User: The target is thioredoxin from a Candidatus Fermentithermobacillaceae bacterium.

Target sequence: MEQLTGATLAIVDFWAPWCGPCKRLAPVFEEVAREATEKYGDRVKFFKVNVDNEGAFAQRHGIMSIPTLIAFAAGKPVDKRPGGTKADLMRWIDKIALDLGLA

Starting minibinder: QSFFEAFGVDPEDERAKRRFVRRFLRRYGLEGLMEPDDVVLMLESVGRRARRAGKRITRRRPLRAVERAVAAGELKNQYALRRVLVNAILNQ

Structure prediction before any mutation:
């Protein structure tokens, strides 16, 4: 079962081991996950999808490049972006959380 | 069969694989869009995908698919290149 339906807000990082930019994003994603979890508790969750292993899932969600981050609210995609700095991602998550009434 | 074996490159020779990739990227005007070392790893993943599907990699189909994608301006990143190669290998 998809862990995405068990979270109010799920942030998913689509990546692959052969993707240099994905590897550079990984530590930023981890920092954001720590800060957002501290701020929002278990109302926000973070996941990574290796597109080599989950190709059908990536294709279903229209992934055209990696890295791509998709935000899911109650299992439904609500926004996506290619990545960004820690500040960019925190701003992005904060806006979505505000829209969902989490903050 | 690895992707590199299909193109006459020893899959255990890291320098030969990198040289092949650099020549490939130059041939199609893709230098600077993709890191050669990342492309080596990506081509190995193409080979694994072909094996999982029971498909043999030939040279002609993937190269024609790349040529068409270059002409169409579709190869903007290594993810796009991988999808072109995989589709060519898996489609008949």
């Amino acid at each position: 079962m998809e862990q995405l339906t068990g979270a109010t807000l799920a942030i998913v990082d689509f990546w692959a081991p052969w993707c240099g930019p994905c590897k550079r994003l990984a530590p930023v994603f981890e920092e954001v996950a720590r800060e957002a979890t501290e701020k929002y508790g278990d109302r926000v969750k973070f996941f990574k999808v290796n597109v080599d292993n989950e190709g059908a899932f990536a294709q279903r969600h229209g992934i055209m490049s990696i890295p791509t981050l998709i935000a899911f609210a109650a299992g439904k995609p609500v926004d996506k972006r290619p990545g960004g700095t820690k500040a960019d991602l925190m701003r992005w998550i904060d806006k979505i959380a505000l829209d969902l009434g989490l903050a | 069969q690895s992707f590199f074996e299909a193109f006459g490159v020893d899959p255990e020779d890291e320098r030969a694989k990198r040289r092949f990739v650099r020549r490939f990227l130059r041939r199609y005007g893709l230098e600077g869009l993709m890191e050669p070392d990342d492309v080596v790893l990506m081509l190995e993943s193409v080979g694994r995908r072909a094996r999982r599907a029971g498909k043999r990699i030939t040279r002609r189909r993937p190269l024609r698919a790349v040529e068409r994608a270059v002409a169409a301006g579709e190869l903007k990143n290594q993810y796009a290149l991988r999808r072109v190669l995989v589709n060519a290998i898996l489609n008949q």

All structures and binding outcomes here are computer predictions, not measurements.

The first step is Y79H. What does it do?

Reply: Binder Tyr79, in helix 5, rests against target Trp18 and the loop from Ile63 to Ile66. Histidine is disfavored by the calculation, so the starting design remains the template, the best so far on which each step builds. The variant has no reliable placement, perhaps because a smaller, more polar ring covers this largely hydrophobic patch poorly.

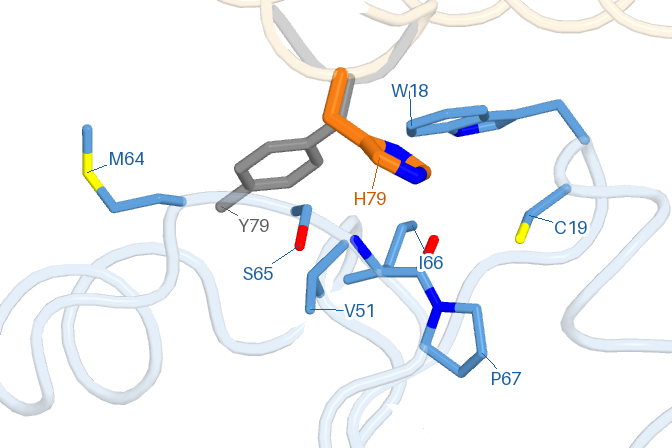
Y79H is overlaid on the template's pose near target Trp18 and Met64 to Ile66, with the old side chain gray, the new one orange and target residues blue. Each close-up shows one of several predicted models, with close polar atoms joined by dashes; only those that persist from model to model count as bonds in the text.

User: What about M42R, R48A and Y79T together?

Reply: In binder helix 3, Met42 lies against target Trp18 and Arg48 has no lasting contact, while Tyr79 covers the target loop. The modelled interface deteriorates. No convincing complex emerges, plausibly because hydrophobic contacts are weakened, though the changes cannot be judged separately.

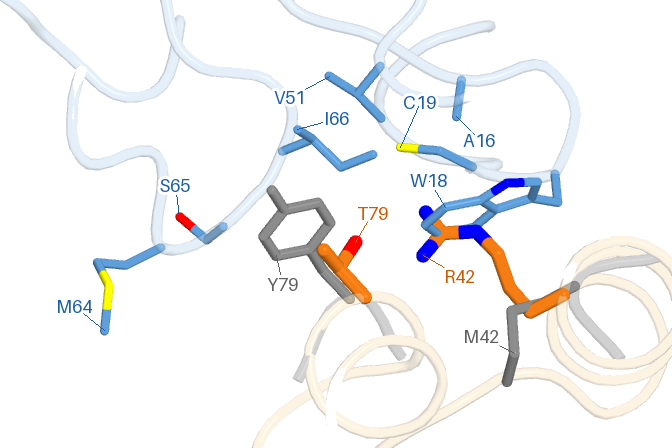
Y79T and M42R are overlaid near target Trp18, Met64 and Ile66.

User: And S45N alone?

Reply: Binder Ser45, in helix 3, grazes target Trp18 and Asp52. This variant ranks worse. Its position is uncertain, but there may be little room for a larger side chain here.

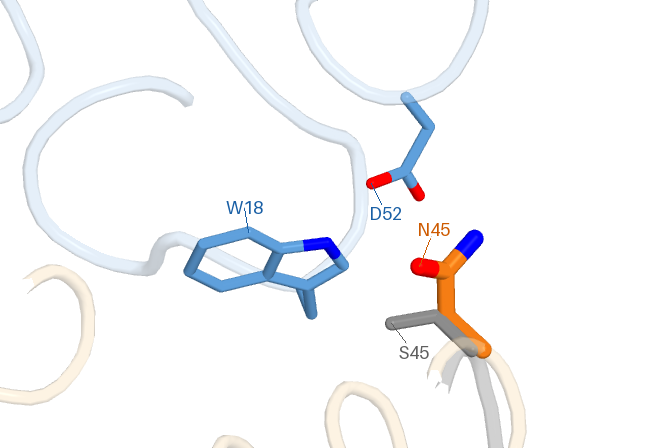
S45N is overlaid beside target Trp18 and Asp52.

User: How does N77V fare?

Reply: Asn77 sits in a binder loop, brushing target Met64 and Ser65. The calculation disfavors valine. No dependable arrangement is found, possibly because valine's side chain cannot hydrogen bond to the target loop.

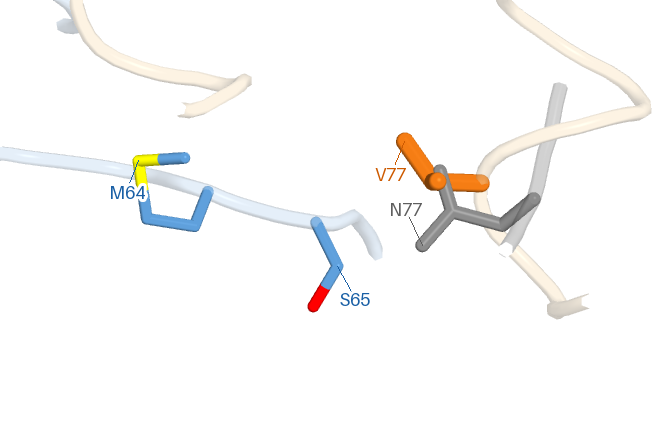
N77V is shown with target Met64 and Ser65.

User: What happens with D38H?

Reply: Binder Asp38, in helix 3, lightly touches target Trp18 and Gly20. With histidine the design ranks worse. Its docking is unresolved; a small carboxylate may suit the backbone at the start of the target's helix better than a ring does.

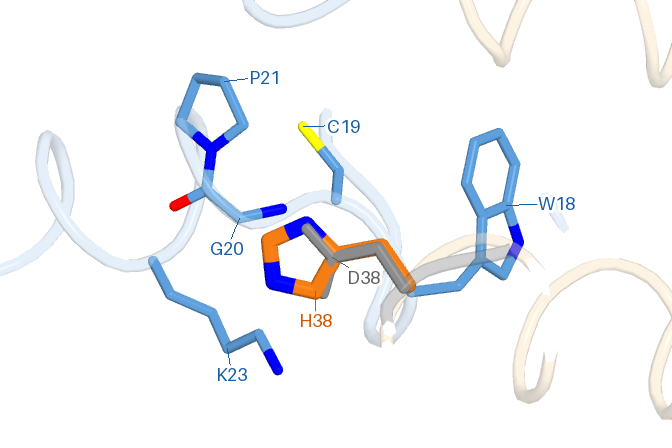
D38H is overlaid near target Trp18, Gly20 and Pro21.

User: Suppose the step is M42E, S45T and Y79E.

Reply: Binder Met42 and Tyr79 both lean on target Trp18, with Tyr79 also on the target loop and Ser45 skimming target Trp18 and Asp52. The combination is disfavored. It finds no clear placement, and the cost of burying two carboxylates is one possible cause.

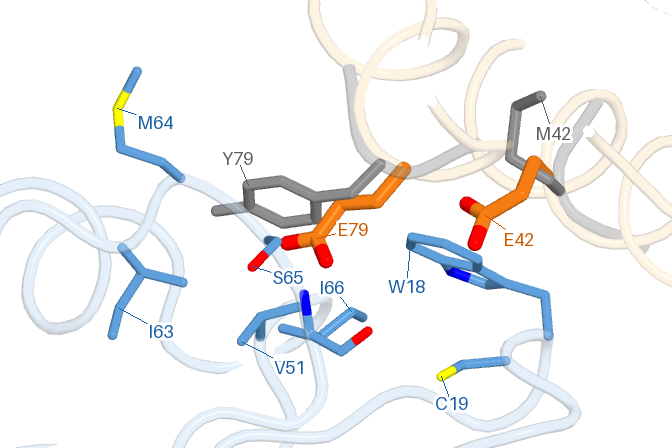
Y79E and M42E are overlaid near target Trp18 and Ile63 to Ile66.

User: What of M42I, N77I and Y79W?

Reply: Binder Met42 meets target Trp18, Asn77 brushes the target loop, and Tyr79 spans both. Here the modelled interface deteriorates. No trustworthy contacts can be read, but the result suggests that hydrophobic character alone is insufficient and shape matters too.

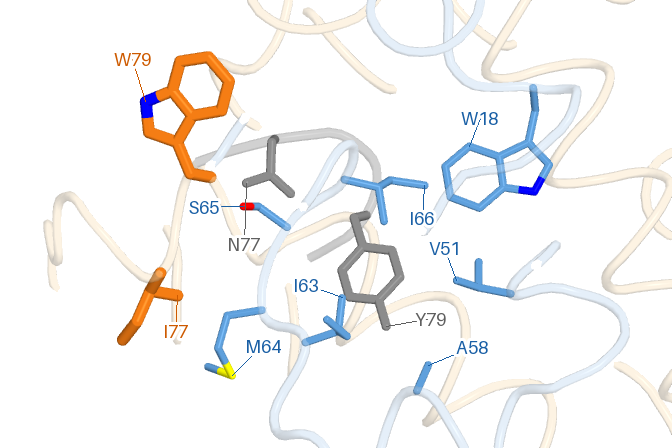
Y79W and N77I are overlaid near target Trp18, Met64 and Ser65.

User: And D38N, Y79W and R82E?

Reply: Binder Arg82, in helix 5, lies along target Trp18 and forms a salt bridge with target Asp52. Binder Asp38 grazes target Trp18 and Gly20, and binder Tyr79 covers the loop. The design ranks worse and has no settled pose. Glu82 might repel target Asp52, but its effect is not isolated.

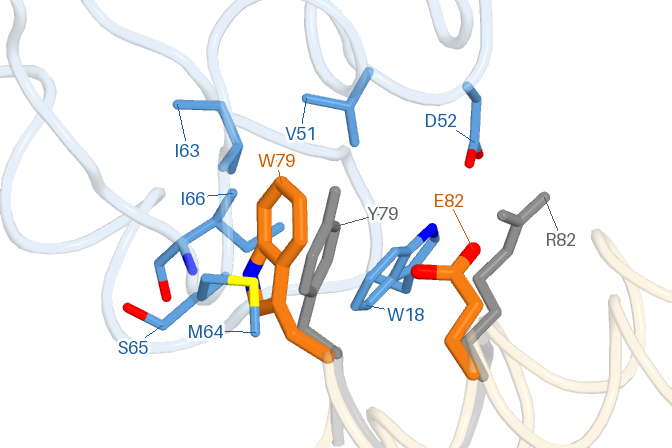
Y79W and R82E are overlaid near target Trp18, Asp52 and Met64.

User: What does N77Y do?

Reply: Binder Asn77 makes only glancing contact with target Met64 and Ser65. Tyrosine is disfavored by the calculation. The complex is poorly defined, as with valine, hinting that a compact amide fits this spot.

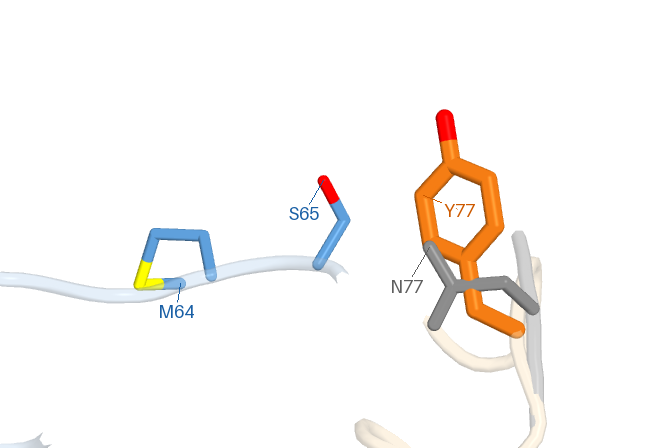
N77Y appears beside target Met64 and Ser65.

User: How about L41V, R52S and R83L?

Reply: In binder helix 3, Leu41 presses on target Trp18 and Arg52 just reaches target Asp52; Arg83, in helix 5, brushes target Gln59. The modelled interface deteriorates. Without a reliable pose, the contacts cannot show whether the branched valine or the lost positive charges matter.

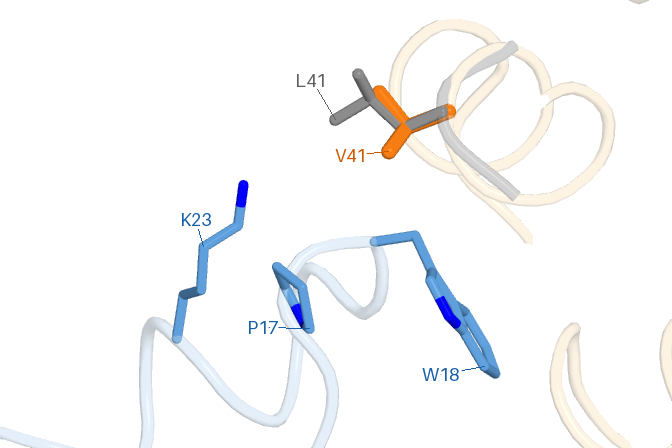
L41V is shown near target Pro17, Trp18 and Lys23.

User: And R82L by itself?

Reply: Binder Arg82 contacts target Trp18 and pairs with target Asp52. Leucine ranks about the same, and the template is kept. Leu82 still lies against the tryptophan, while binder Ser45 gains a hydrogen bond and Arg49 a salt bridge to target Asp52. Binder Asn77 also bonds to the backbone of target Met64. These gains may offset the lost salt bridge.

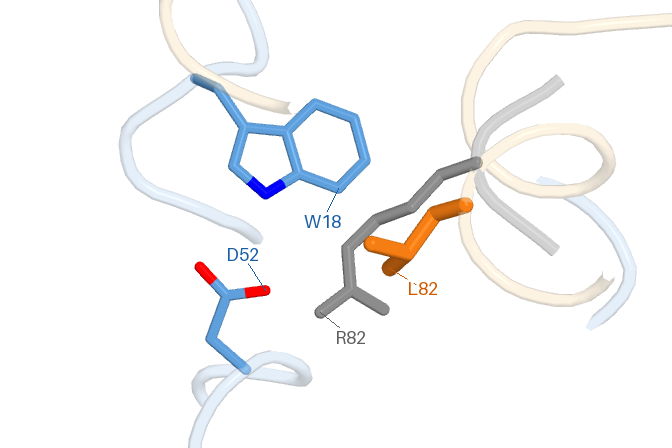
R82L is shown with target Trp18 and Asp52.

User: How does M42Y compare?

Reply: Binder Met42 sits against target Trp18. Tyrosine in its place ranks worse. The binder cannot be placed with confidence, perhaps because a rigid ring does not mould itself to the tryptophan as flexible methionine can.

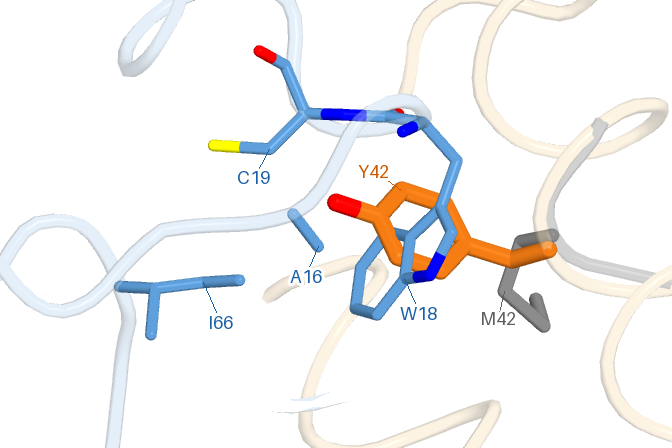
M42Y is overlaid near target Trp18, Cys19 and Ile66.

User: What follows from L41A, R49L and V86L?

Reply: Binder Leu41 rests on target Trp18, whereas Arg49 in helix 3 and Val86 in helix 5 have no persistent target contact. The modelled interface improves, and all three changes enter the template.

Ala41 still meets target Trp18, Leu49 grazes target Asp52, and Leu86 makes no stable contact. Binder Ser45 gains a hydrogen bond to target Asp52, as does Asn77 to the backbone of target Met64, and binder Tyr79 trades target Trp18 for Val51. The binder may be seating itself better, though no single change can take the credit.

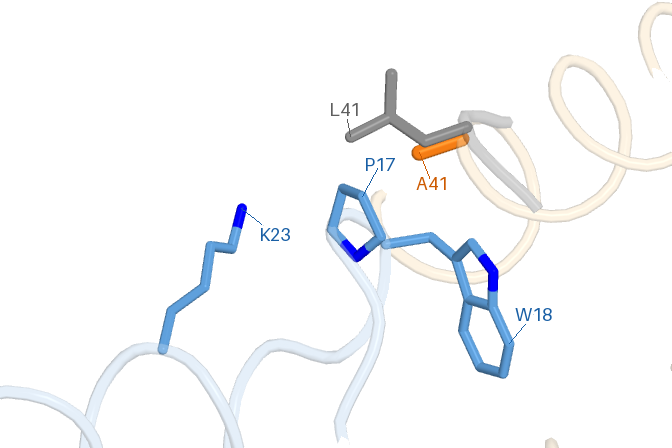
L41A is shown near target Pro17, Trp18 and Lys23.

User: What is the effect of Q78E?

Reply: Binder Gln78, in helix 5, lies against target Trp18. Glutamate is strongly favored by the calculation and joins the template. Glu78 only skims the tryptophan, while binder Tyr79 regains its contact with that ring. A small shift in seating or the added negative charge may help, but the contacts do not fully explain so large a gain.

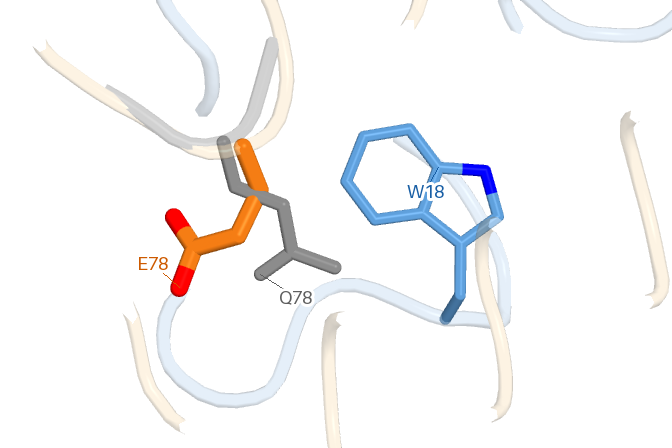
Q78E appears beside target Trp18.

User: And N77S?

Reply: In this template, binder Asn77 lightly touches target Met64 and Ser65. The serine variant ranks far worse, so asparagine stays. Ser77 has no lasting target contact, and binder Arg82 loses a hydrogen bond to the backbone of target Val51. Serine may be too short to reach the loop, which suggests that length matters here as well as polarity.

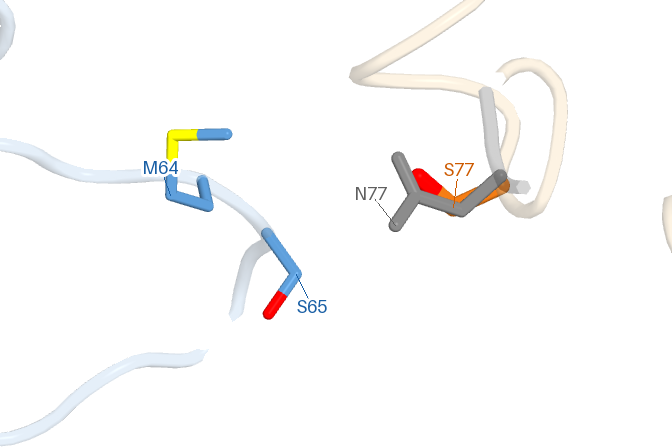
N77S is shown with target Met64 and Ser65.

User: What happens with D38V, E78L and R83Y?

Reply: Binder Asp38 now hydrogen bonds to the backbone of target Gly20. Binder Glu78 grazes target Trp18, and binder Arg83 brushes target Ile63 and Met64. The modelled interface deteriorates sharply, and no credible complex is found. Valine cannot make the aspartate's hydrogen bond, which may contribute, but three charged residues are lost at once.

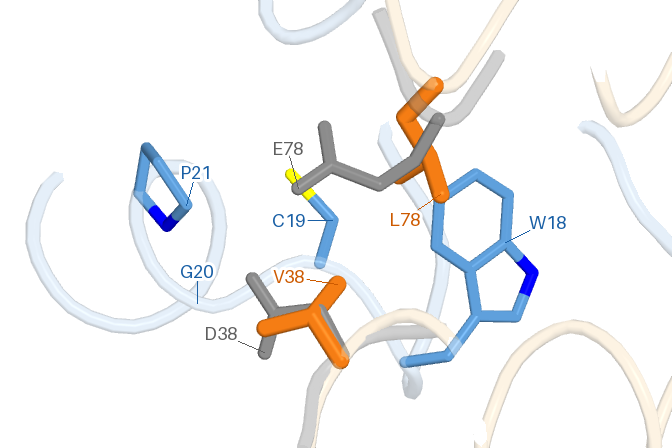
D38V and E78L are overlaid near target Trp18 to Pro21.

User: How about D38N, S45T and E78K?

Reply: Binder Asp38 bonds to the backbone of target Gly20, and binder Ser45 to target Asp52, while Glu78 just reaches target Trp18. The calculation strongly disfavors this set. The pose is too uncertain to assign a cause: the charge reversal at position 78 is a candidate, as is disturbance of either hydrogen bond.

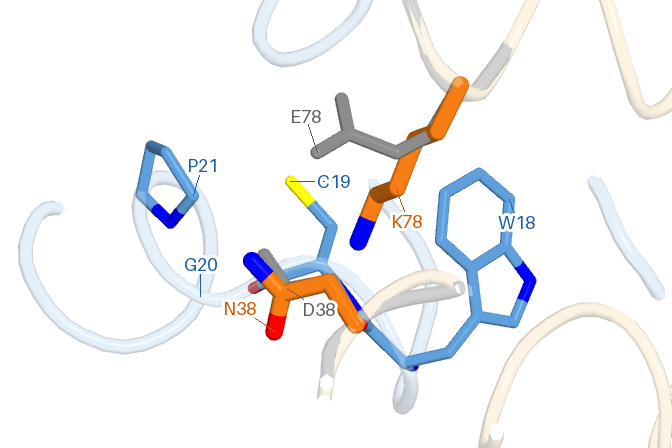
D38N and E78K are overlaid near target Trp18 to Pro21.

User: What does R82Y do?

Reply: Binder Arg82 lies along target Trp18, hydrogen bonds to the backbone of target Val51 and forms a salt bridge with target Asp52. Tyrosine ranks better and is taken into the template.

Tyr82 keeps the tryptophan contact and the backbone bond, also presses against target Val51, and replaces the salt bridge with a hydrogen bond to target Asp52. Binder Leu49 now rests on that aspartate too. The ring probably adds hydrophobic coverage while its hydroxyl serves the polar partners. Together with the neutral result for leucine, this suggests that a positive charge is dispensable here.

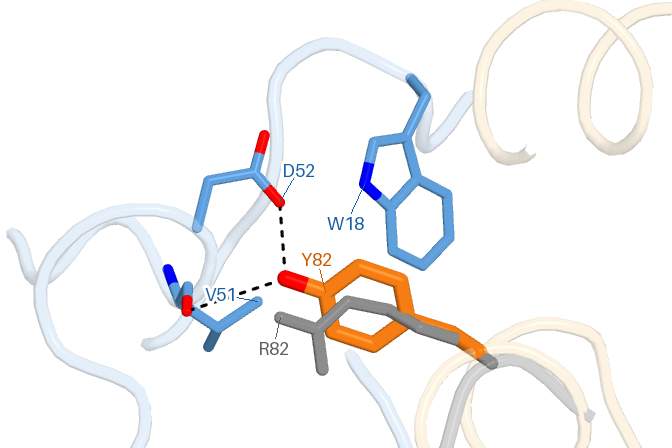
R82Y is shown with target Trp18, Val51 and Asp52.

User: Which design is best overall, and what does this target want from a binder?

Reply: The best design carries L41A, R49L, Q78E, R82Y and V86L. It ranks far better than the start, and its interface is predicted with confidence.

Final sequence: QSFFEAFGVDPEDERAKRRFVRRFLRRYGLEGLMEPDDVVAMLESVGRLARRAGKRITRRRPLRAVERAVAAGELKNEYALYRVLLNAILNQ

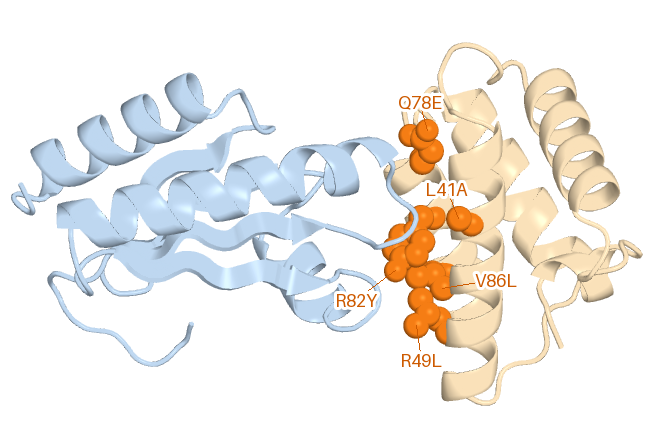
The whole final complex is shown with the target pale blue, the binder pale orange and the side chains that differ from the start as orange spheres.

The predictions favor a binder that surrounds target Trp18 and covers the neighbouring hydrophobic surface. Binder Ala41, a flexible Met42 and Tyr82 meet the tryptophan, while binder Tyr79 spans target Val51 and the loop from Ile63 to Ile66. At position 82, the preferred side chain combines a ring with a hydroxyl, engaging target Val51 and Asp52.

Around this core, the predictions favor well-placed hydrogen bonds. Binder Asp38, Asn77 and Arg83 reach the backbone of target Gly20, Met64 and Ile63, respectively. A small binder Ser45 bonds to target Asp52, with binder Leu49 alongside. Glutamate is much preferred to glutamine at binder position 78, despite little direct contact.

The changes to avoid, by the calculation, are histidine at binder positions 38 or 79, tyrosine at 42, asparagine at 45, and shorter, hydrophobic or aromatic side chains at 77. Every other replacement of Asp38, Met42, Ser45 or Tyr79 also ranks worse, though each comes only in combination. Even a residue that hardly touches the target can be costly to replace.